Variants of a minibinder against a PepSY domain-containing protein

The target was a PepSY domain-containing protein from Hyphomicrobiales.

Target sequence: MSHERIKLSGRIVHVFAHRFVVQTAKGAVLADLTPHGADLVKLRIGADVNLEGEMKPSELKVTRFVCDDDSVTIEHKKKPDHAHHEPADPTTAVDAARAAGFEPTGTPRRKPKHFELEGRRNGQDYELHVELDGRIRKARLVGDDHEAA

Starting binder sequence: SLMEGFSPEQKELAERFRAFLREVVGDPARAERIFRHFLKLLAVALGRGTPEDFRRILEDNMEAFLAQQ

Predicted structure:
Amino acid sequence: MSHERIKLSGRIVHVFAHRFVVQTAKGAVLADLTPHGADLVKLRIGADVNLEGEMKPSELKVTRFVCDDDSVTIEHKKKPDHAHHEPADPTTAVDAARAAGFEPTGTPRRKPKHFELEGRRNGQDYELHVELDGRIRKARLVGDDHEAA
Amino acid sequence: SLMEGFSPEQKELAERFRAFLREVVGDPARAERIFRHFLKLLAVALGRGTPEDFRRILEDNMEAFLAQQ
């Protein structure tokens, strides 16, 4: 048991940069996405979210953020391993997108550390960043259908 | 007051952040609303964490806010 992953649900009530407060049934919890993770999501006060992560004394270090149609895995920076130009099969990115419920709508683009591709889910277009090992790191809505704000 | 539970050091740090927000944001009313929201976030951290976590969180979020502005 190297660390415990907890799950909680609640409503975002405060946001400042890459941290937010979620009001849960057990009280308010401060959550930290990291600056990188915050670029992958849109934090909206009043939104209901489901979170997974490691609970520290002062804050939840979020590793999964689910809000509306968006599901994002957030990687904390303490694991910068050696792989940055590994060979990778682009069908791995296609398969991962489909497993997560997206329909890929283009050819994956290879970047040094990930694949980028578009996918459709629930009639909406998303930009996906898939790690070379097949984990989806980003699922950002790119169409106007999501931009109700 | 939203700072009622803050130590003197924490109040001083928060006041420096308040002054900073007024300078960066420009609109005093908006700057005050941002500051009040930030204080509510800090109050949650204070209730669960240590004084060192308060300072680290405040400074870390201040730098991140700058990067977004």

All structures and binding outcomes here were predicted by computation, and none was measured.

1. Given D to L at binder position 60, the model expected greatly diminished binding. In the starting design, D60 on helix 3 formed a hydrogen bond to target H18 and a salt bridge with target R19. Leucine is similar in size but can make neither interaction, which probably explains why the variant could not be placed reliably on the target. The starting design remained the current lead.

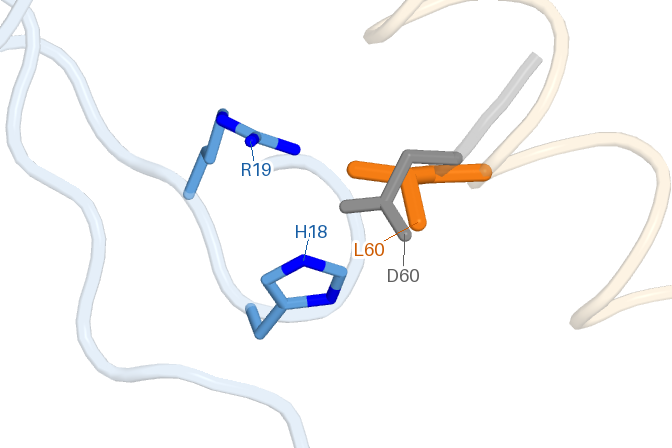
D to L at position 60 beside target H18 and R19, with the variant laid onto the earlier pose, the old side chain in gray, the new one in orange and target residues in blue. Each close-up shows one of several predicted models, with close polar atoms joined by dashes; the text follows the consensus of the predictions, so the two can differ.

2. Should the binder carry K to A at position 40, its affinity was predicted to rise. Both side chains on helix 2 rested against target H14. With alanine, binder H37 also packed against H14 and hydrogen-bonded to it, while binder N61 lost a hydrogen bond to the backbone of target F16. Removing the long, charged lysine may have let the histidines meet. The variant became the current lead, and A40 was carried forward.

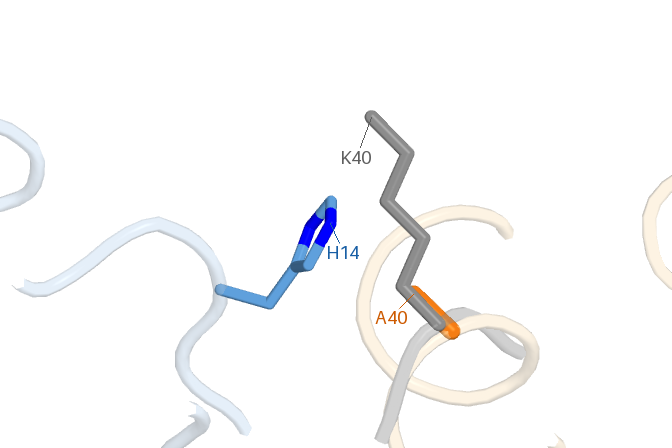
K to A at position 40 beside target H14, with the old binder laid onto the new pose.

3. When introduced into the current lead, V to R at position 44 severely impaired predicted binding. V44 on helix 2 had nestled against target V21, A28, V29 and L30, a nonpolar patch on the strands. With arginine, no dependable bound arrangement emerged. A long, charged side chain was probably hard to fit there and costly to withdraw from water. V44 was kept.

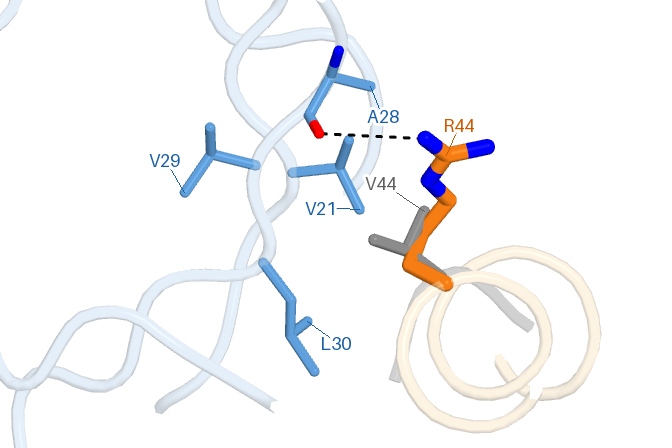
V to R at position 44, with target V21, A28, V29 and L30.

4. Given I to A at position 57, the model expected much weaker binding. I57 on helix 3 had lain against target R19, L30 and E59, and the alanine variant had no convincing placement. Even charged residues have hydrocarbon stretches that offer a packing surface, and a lone methyl group was presumably too short to reach them or L30. The edit was dropped.

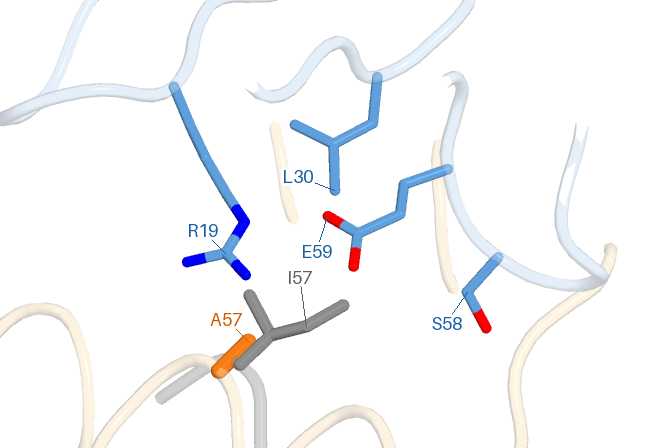
I to A at position 57, overlaid on the earlier pose, with target R19, L30, S58 and E59.

5. Should the binder carry N to W at position 61, its affinity was predicted to fall steeply. N61 on helix 3 had touched target F16 and R19 and hydrogen-bonded to R19. The tryptophan variant gave no trustworthy complex. Its large indole ring lacks the oxygen with which asparagine accepts hydrogen bonds, and it may also have crowded the site. N61 stayed.

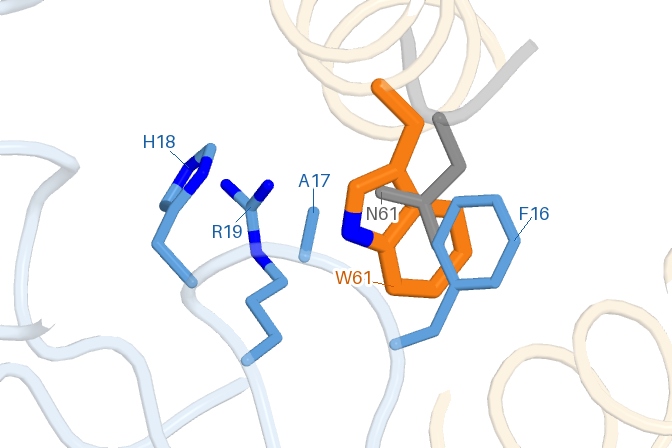
N to W at position 61, with target F16, A17, H18 and R19.

6. When introduced into the current lead, H to M at position 37 greatly impaired modelled binding. H37 on helix 2 had hydrogen-bonded to target H14 and packed against both H14 and I45. With methionine, the binder's position on the target became uncertain. A flexible, nonpolar chain was probably a poor substitute for a compact ring able to hydrogen-bond. The current lead was unchanged.

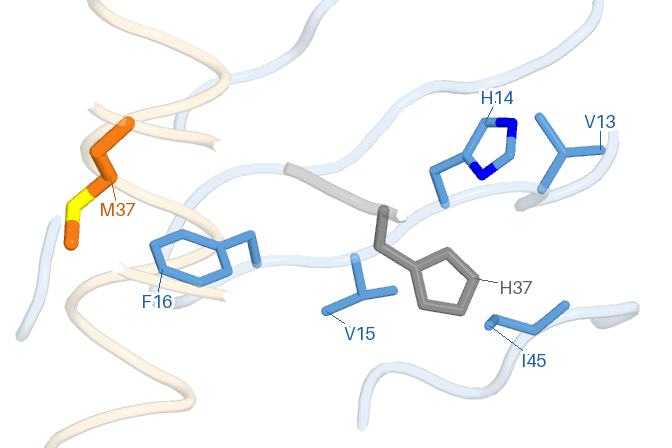
H to M at position 37, overlaid on the earlier pose, with target V13, H14, V15, F16 and I45.

7. Given H to F at position 37 together with F to I at position 38, the model expected sharply diminished binding. On helix 2, H37 had engaged target H14 and I45, while F38 had leaned on target F16. The variant could not be positioned with confidence. Phenylalanine retains a ring but lacks histidine's nitrogens, so the lost hydrogen bond was a plausible cause, although this round could not separate the edits. Neither was kept.

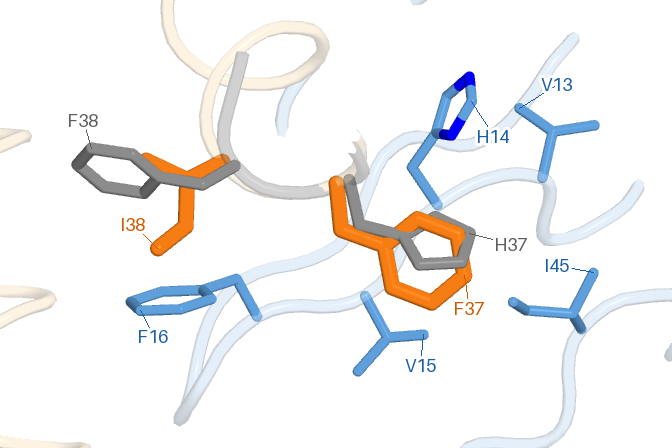
H to F at position 37 and F to I at position 38, overlaid on the earlier pose, with target V13, H14, V15, F16 and I45.

8. Should the binder carry D to S at position 60, its affinity was predicted to drop a long way. As with leucine, no reliable complex was obtained. Serine can hydrogen-bond, but it is shorter than aspartate and uncharged. Taken together, the two replacements suggested that target H18 and R19 called for the reach and negative charge of a carboxylate. D60 was retained.

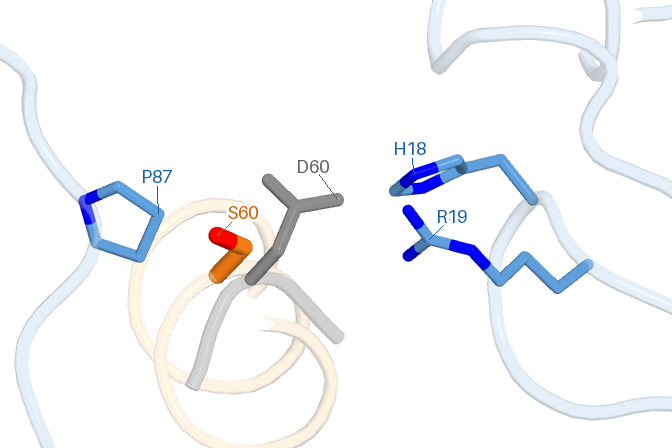
D to S at position 60, overlaid on the earlier pose, with target H18, R19 and P87.

9. When introduced into the current lead, F to R at position 65 badly impaired predicted binding. F65 on helix 3 had been among the nonpolar side chains gathered around target F16. The arginine variant found no well-defined place on the target, perhaps because it exchanged ring-against-ring packing for a positive charge in greasy surroundings. The edit was discarded.

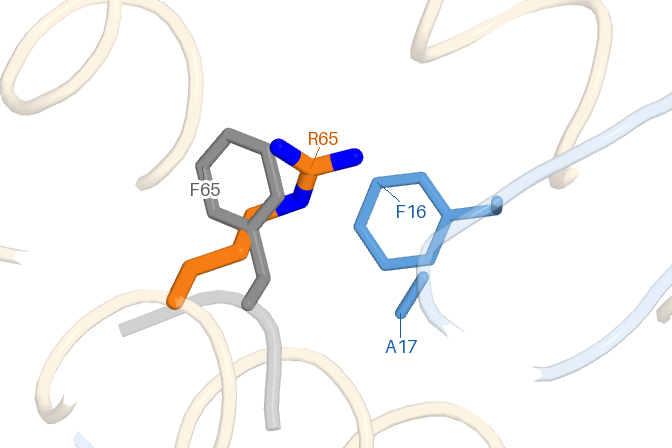
F to R at position 65, overlaid on the earlier pose, with target F16 and A17.

10. Given H to S at position 37, the model expected diminished binding. Serine only grazed target H14 and V15, giving up histidine's hydrogen bond to H14 and its packing against H14 and I45. The penalty was milder than with methionine, possibly because a small polar residue left the site underfilled without otherwise disturbing it. H37 remained.

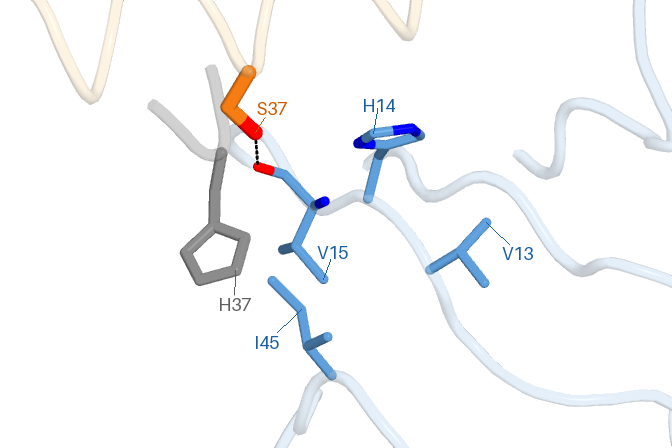
H to S at position 37, with target V13, H14, V15 and I45.

11. Should the binder carry E to Q at position 23 and G to Q at position 49, its affinity was predicted to hold roughly steady. E23 on helix 1 had formed a salt bridge with target R98 but also sat near the like-charged target E103. Q23 merely brushed target V94, R98 and P104, so the loss of an attraction and a repulsion may have cancelled out. In the binder's loop, G49 had skimmed target P57 and S58, and Q49 made only faint contact with S58. Neither edit was carried forward.

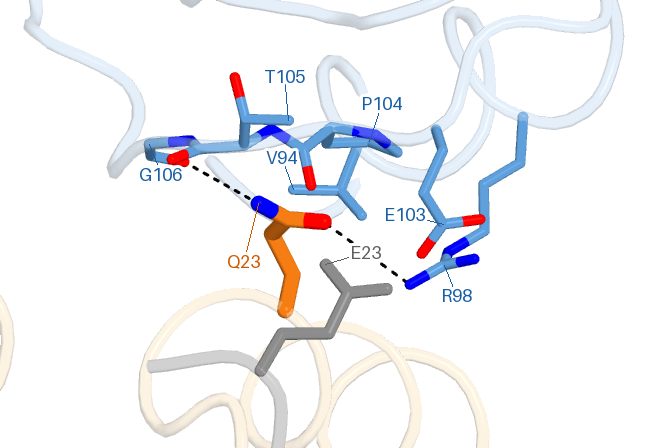
E to Q at position 23, with target V94, R98, E103, P104, T105 and G106.

12. When introduced into the current lead, L to Y at position 41 severely impaired computed binding. L41 on helix 2 had fitted among target F16, R19, V21 and L30. Tyrosine left the binding geometry unresolved. Its rigid ring was probably too large for this space, and its hydroxyl may have lacked a partner. The edit was rejected.

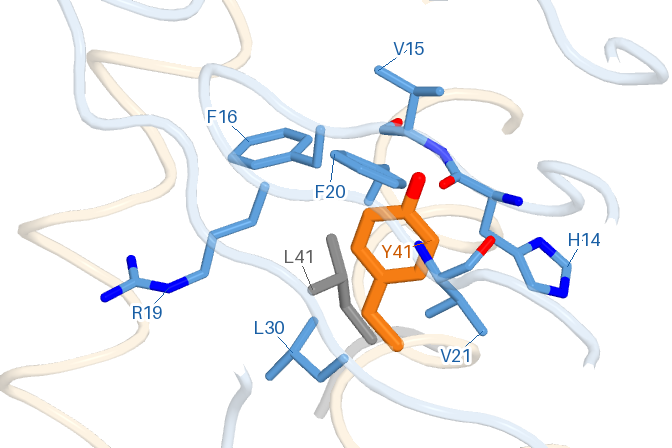
L to Y at position 41, overlaid on the earlier pose, with target residues including F16, R19, V21 and L30.

13. Given L to I at position 41, the model expected greatly improved binding. Isoleucine kept the contacts with target F16, R19 and L30 and exchanged V21 for V15. Elsewhere, binder R48 gained a hydrogen bond to the backbone of target A28, and binder N61 stopped packing against target R19. Isoleucine matches leucine in size but branches nearer the backbone, so the gain likely came from a better match of shape. This variant, carrying A40 and I41, became the current lead.

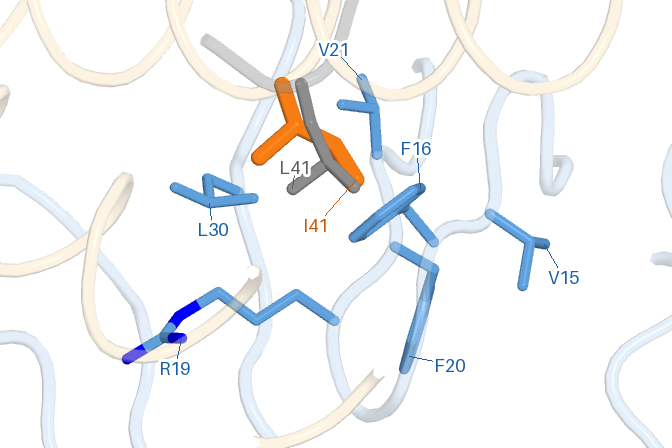
L to I at position 41, with target V15, F16, R19, F20, V21 and L30.

14. Should the current lead, now with I41, carry H to S at position 37, its affinity was predicted to fall. H37 had still packed against target H14 and hydrogen-bonded to it, whereas serine scarcely reached target V15 and F16. The same outcome in a second background strengthened the inference that the histidine pairing mattered. H37 was again kept.

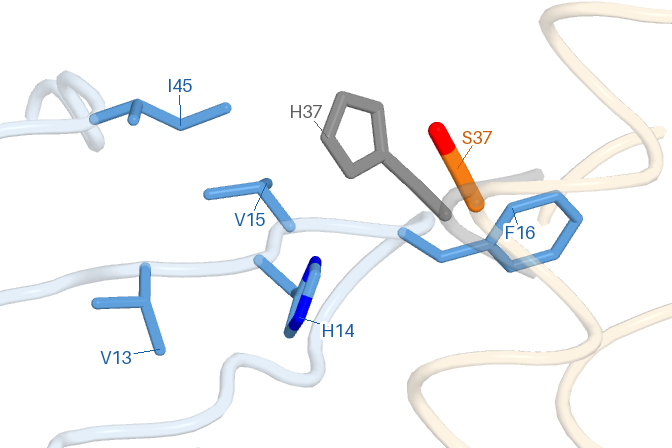
H to S at position 37, with target V13, H14, V15, F16 and I45.

15. When introduced into the current lead, I to V at position 41 impaired predicted binding. Valine held on to target R19 and L30 but no longer packed against V15 and F16. It shares isoleucine's branching and is one carbon smaller, so branching alone appeared insufficient. Alongside leucine and tyrosine, this pointed to a site selective for both size and shape. I41 stayed.

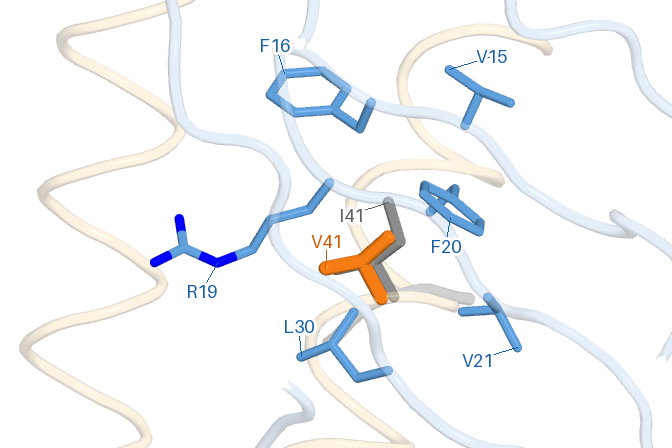
I to V at position 41, with target V15, F16, R19, F20, V21 and L30.

16. Given F to I at position 38 and A to S at position 64, the model expected essentially unaltered binding. I38 rested on target F16 as phenylalanine had. On helix 3, A64 had lightly touched target A17 and H18, and S64 hydrogen-bonded to H18. Binder F17 moved from target F16 to D89 and P90, while binder R48 traded its bond to the backbone of target A28 for contact with target S58. Gains and losses may have balanced, a reminder that an added hydrogen bond need not improve a design. Neither edit was adopted.

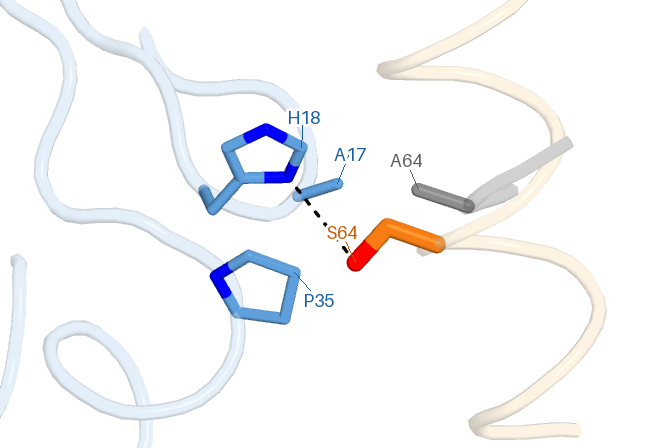
A to S at position 64, with target A17, H18 and P35.

17. Should the binder carry V to F at position 44, its affinity was predicted to fall sharply. Phenylalanine still met target V21 and A28 but lost valine's contacts with V29 and L30. The larger side chain thus engaged less of the patch, perhaps by propping helix 2 away from it. Since arginine had also fared poorly, bulk seemed a problem here with or without charge. V44 was retained.

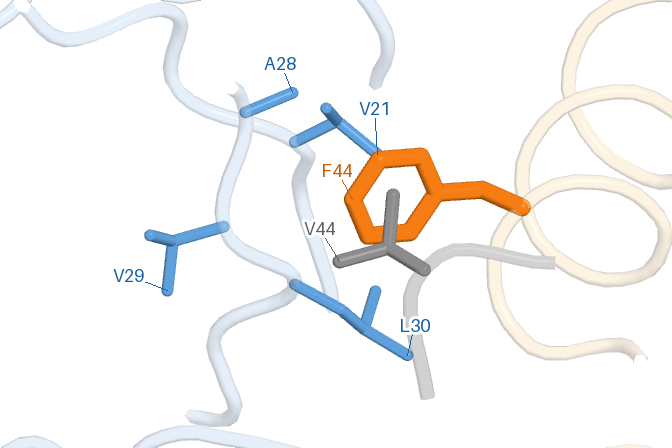
V to F at position 44, with target V21, A28, V29 and L30.

18. When introduced into the current lead, E to A at position 59 impaired modelled binding. Binder E59 on helix 3 had only a glancing contact with target D89, and alanine had no consistent partner. Elsewhere, binder D60 came near the like-charged target D32, and binder R48 lost its hydrogen bond to the backbone of target A28. The contacts at position 59 did not explain the result, so the effect may have been indirect. The edit was dropped.

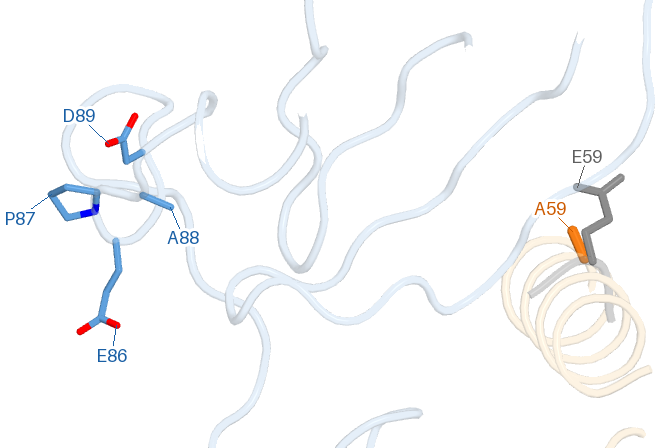
E to A at position 59, with target E86, P87, A88 and D89.

19. Given I to E at position 34 and F to G at position 38, the model expected improved binding. Both original helix 2 residues had packed against target F16. E34 still did so, G38 hardly reached it, and binder L21 on helix 1 now joined the packing. Binder R16 lost a salt bridge with target D95, binder F20 lost contact with target P108, and binder R48 lost its bond to the backbone of target A28. Removing the ring at position 38 may have let the helices resettle around F16, but the contacts did not clearly explain the gain, and neither edit could be credited alone. Both were kept in the new current lead.

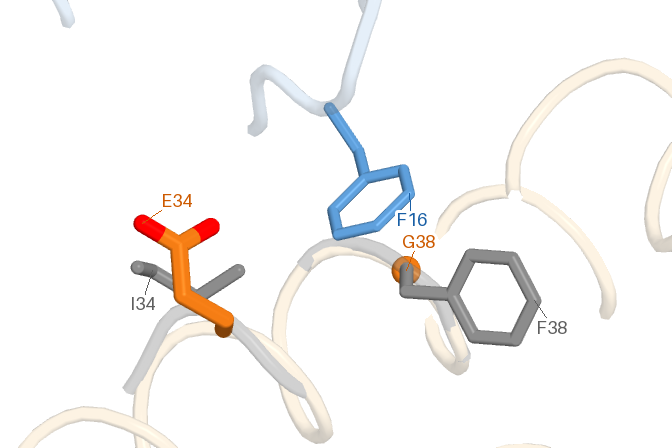
I to E at position 34 and F to G at position 38, with target F16.

The best design overall was the variant from round 19, which was predicted to bind far better than the start. It carried I to E at position 34, F to G at position 38, K to A at position 40 and L to I at position 41, all on helix 2.

Final binder sequence: SLMEGFSPEQKELAERFRAFLREVVGDPARAEREFRHGLAILAVALGRGTPEDFRRILEDNMEAFLAQQ

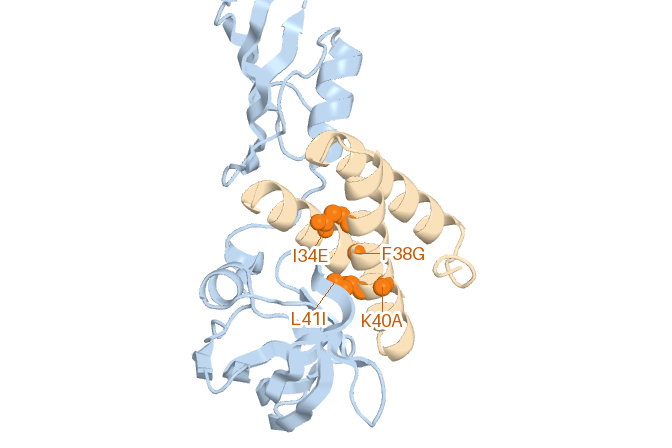
The whole final complex, with the target in pale blue, the binder in pale orange and the side chains that differ from the start as orange spheres.

On binder helix 2, the predictions favored closely fitted side chains against the target's strands. Position 41 did best with isoleucine, facing target F16, R19 and L30, and position 44 with valine, facing target V21, A28, V29 and L30. Beside target H14, they favored a hydrogen-bonding histidine at position 37 and a small alanine over lysine at position 40.

On helix 3, they favored residues that complemented target H18 and R19: a negatively charged aspartate at position 60, a compact hydrogen-bonding asparagine at position 61, and an isoleucine at position 57 large enough to pack against R19. Target F16 was surrounded by binder F17, L21, E34, I41, N61 and F65, with phenylalanine strongly preferred to arginine at position 65. A ring at position 38 was dispensable, at least with the accompanying edits at position 34 or 64.

The predictions argued against bulky residues at positions 41, 44 and 61, arginine at positions 44 and 65, shortened side chains at positions 37, 41, 57 and 59, and loss of the hydrogen bond at position 37 or the charge at position 60. Overall, they favored a binder that matched the shape of the target's nonpolar surface while keeping polar partners for target H14, H18 and R19.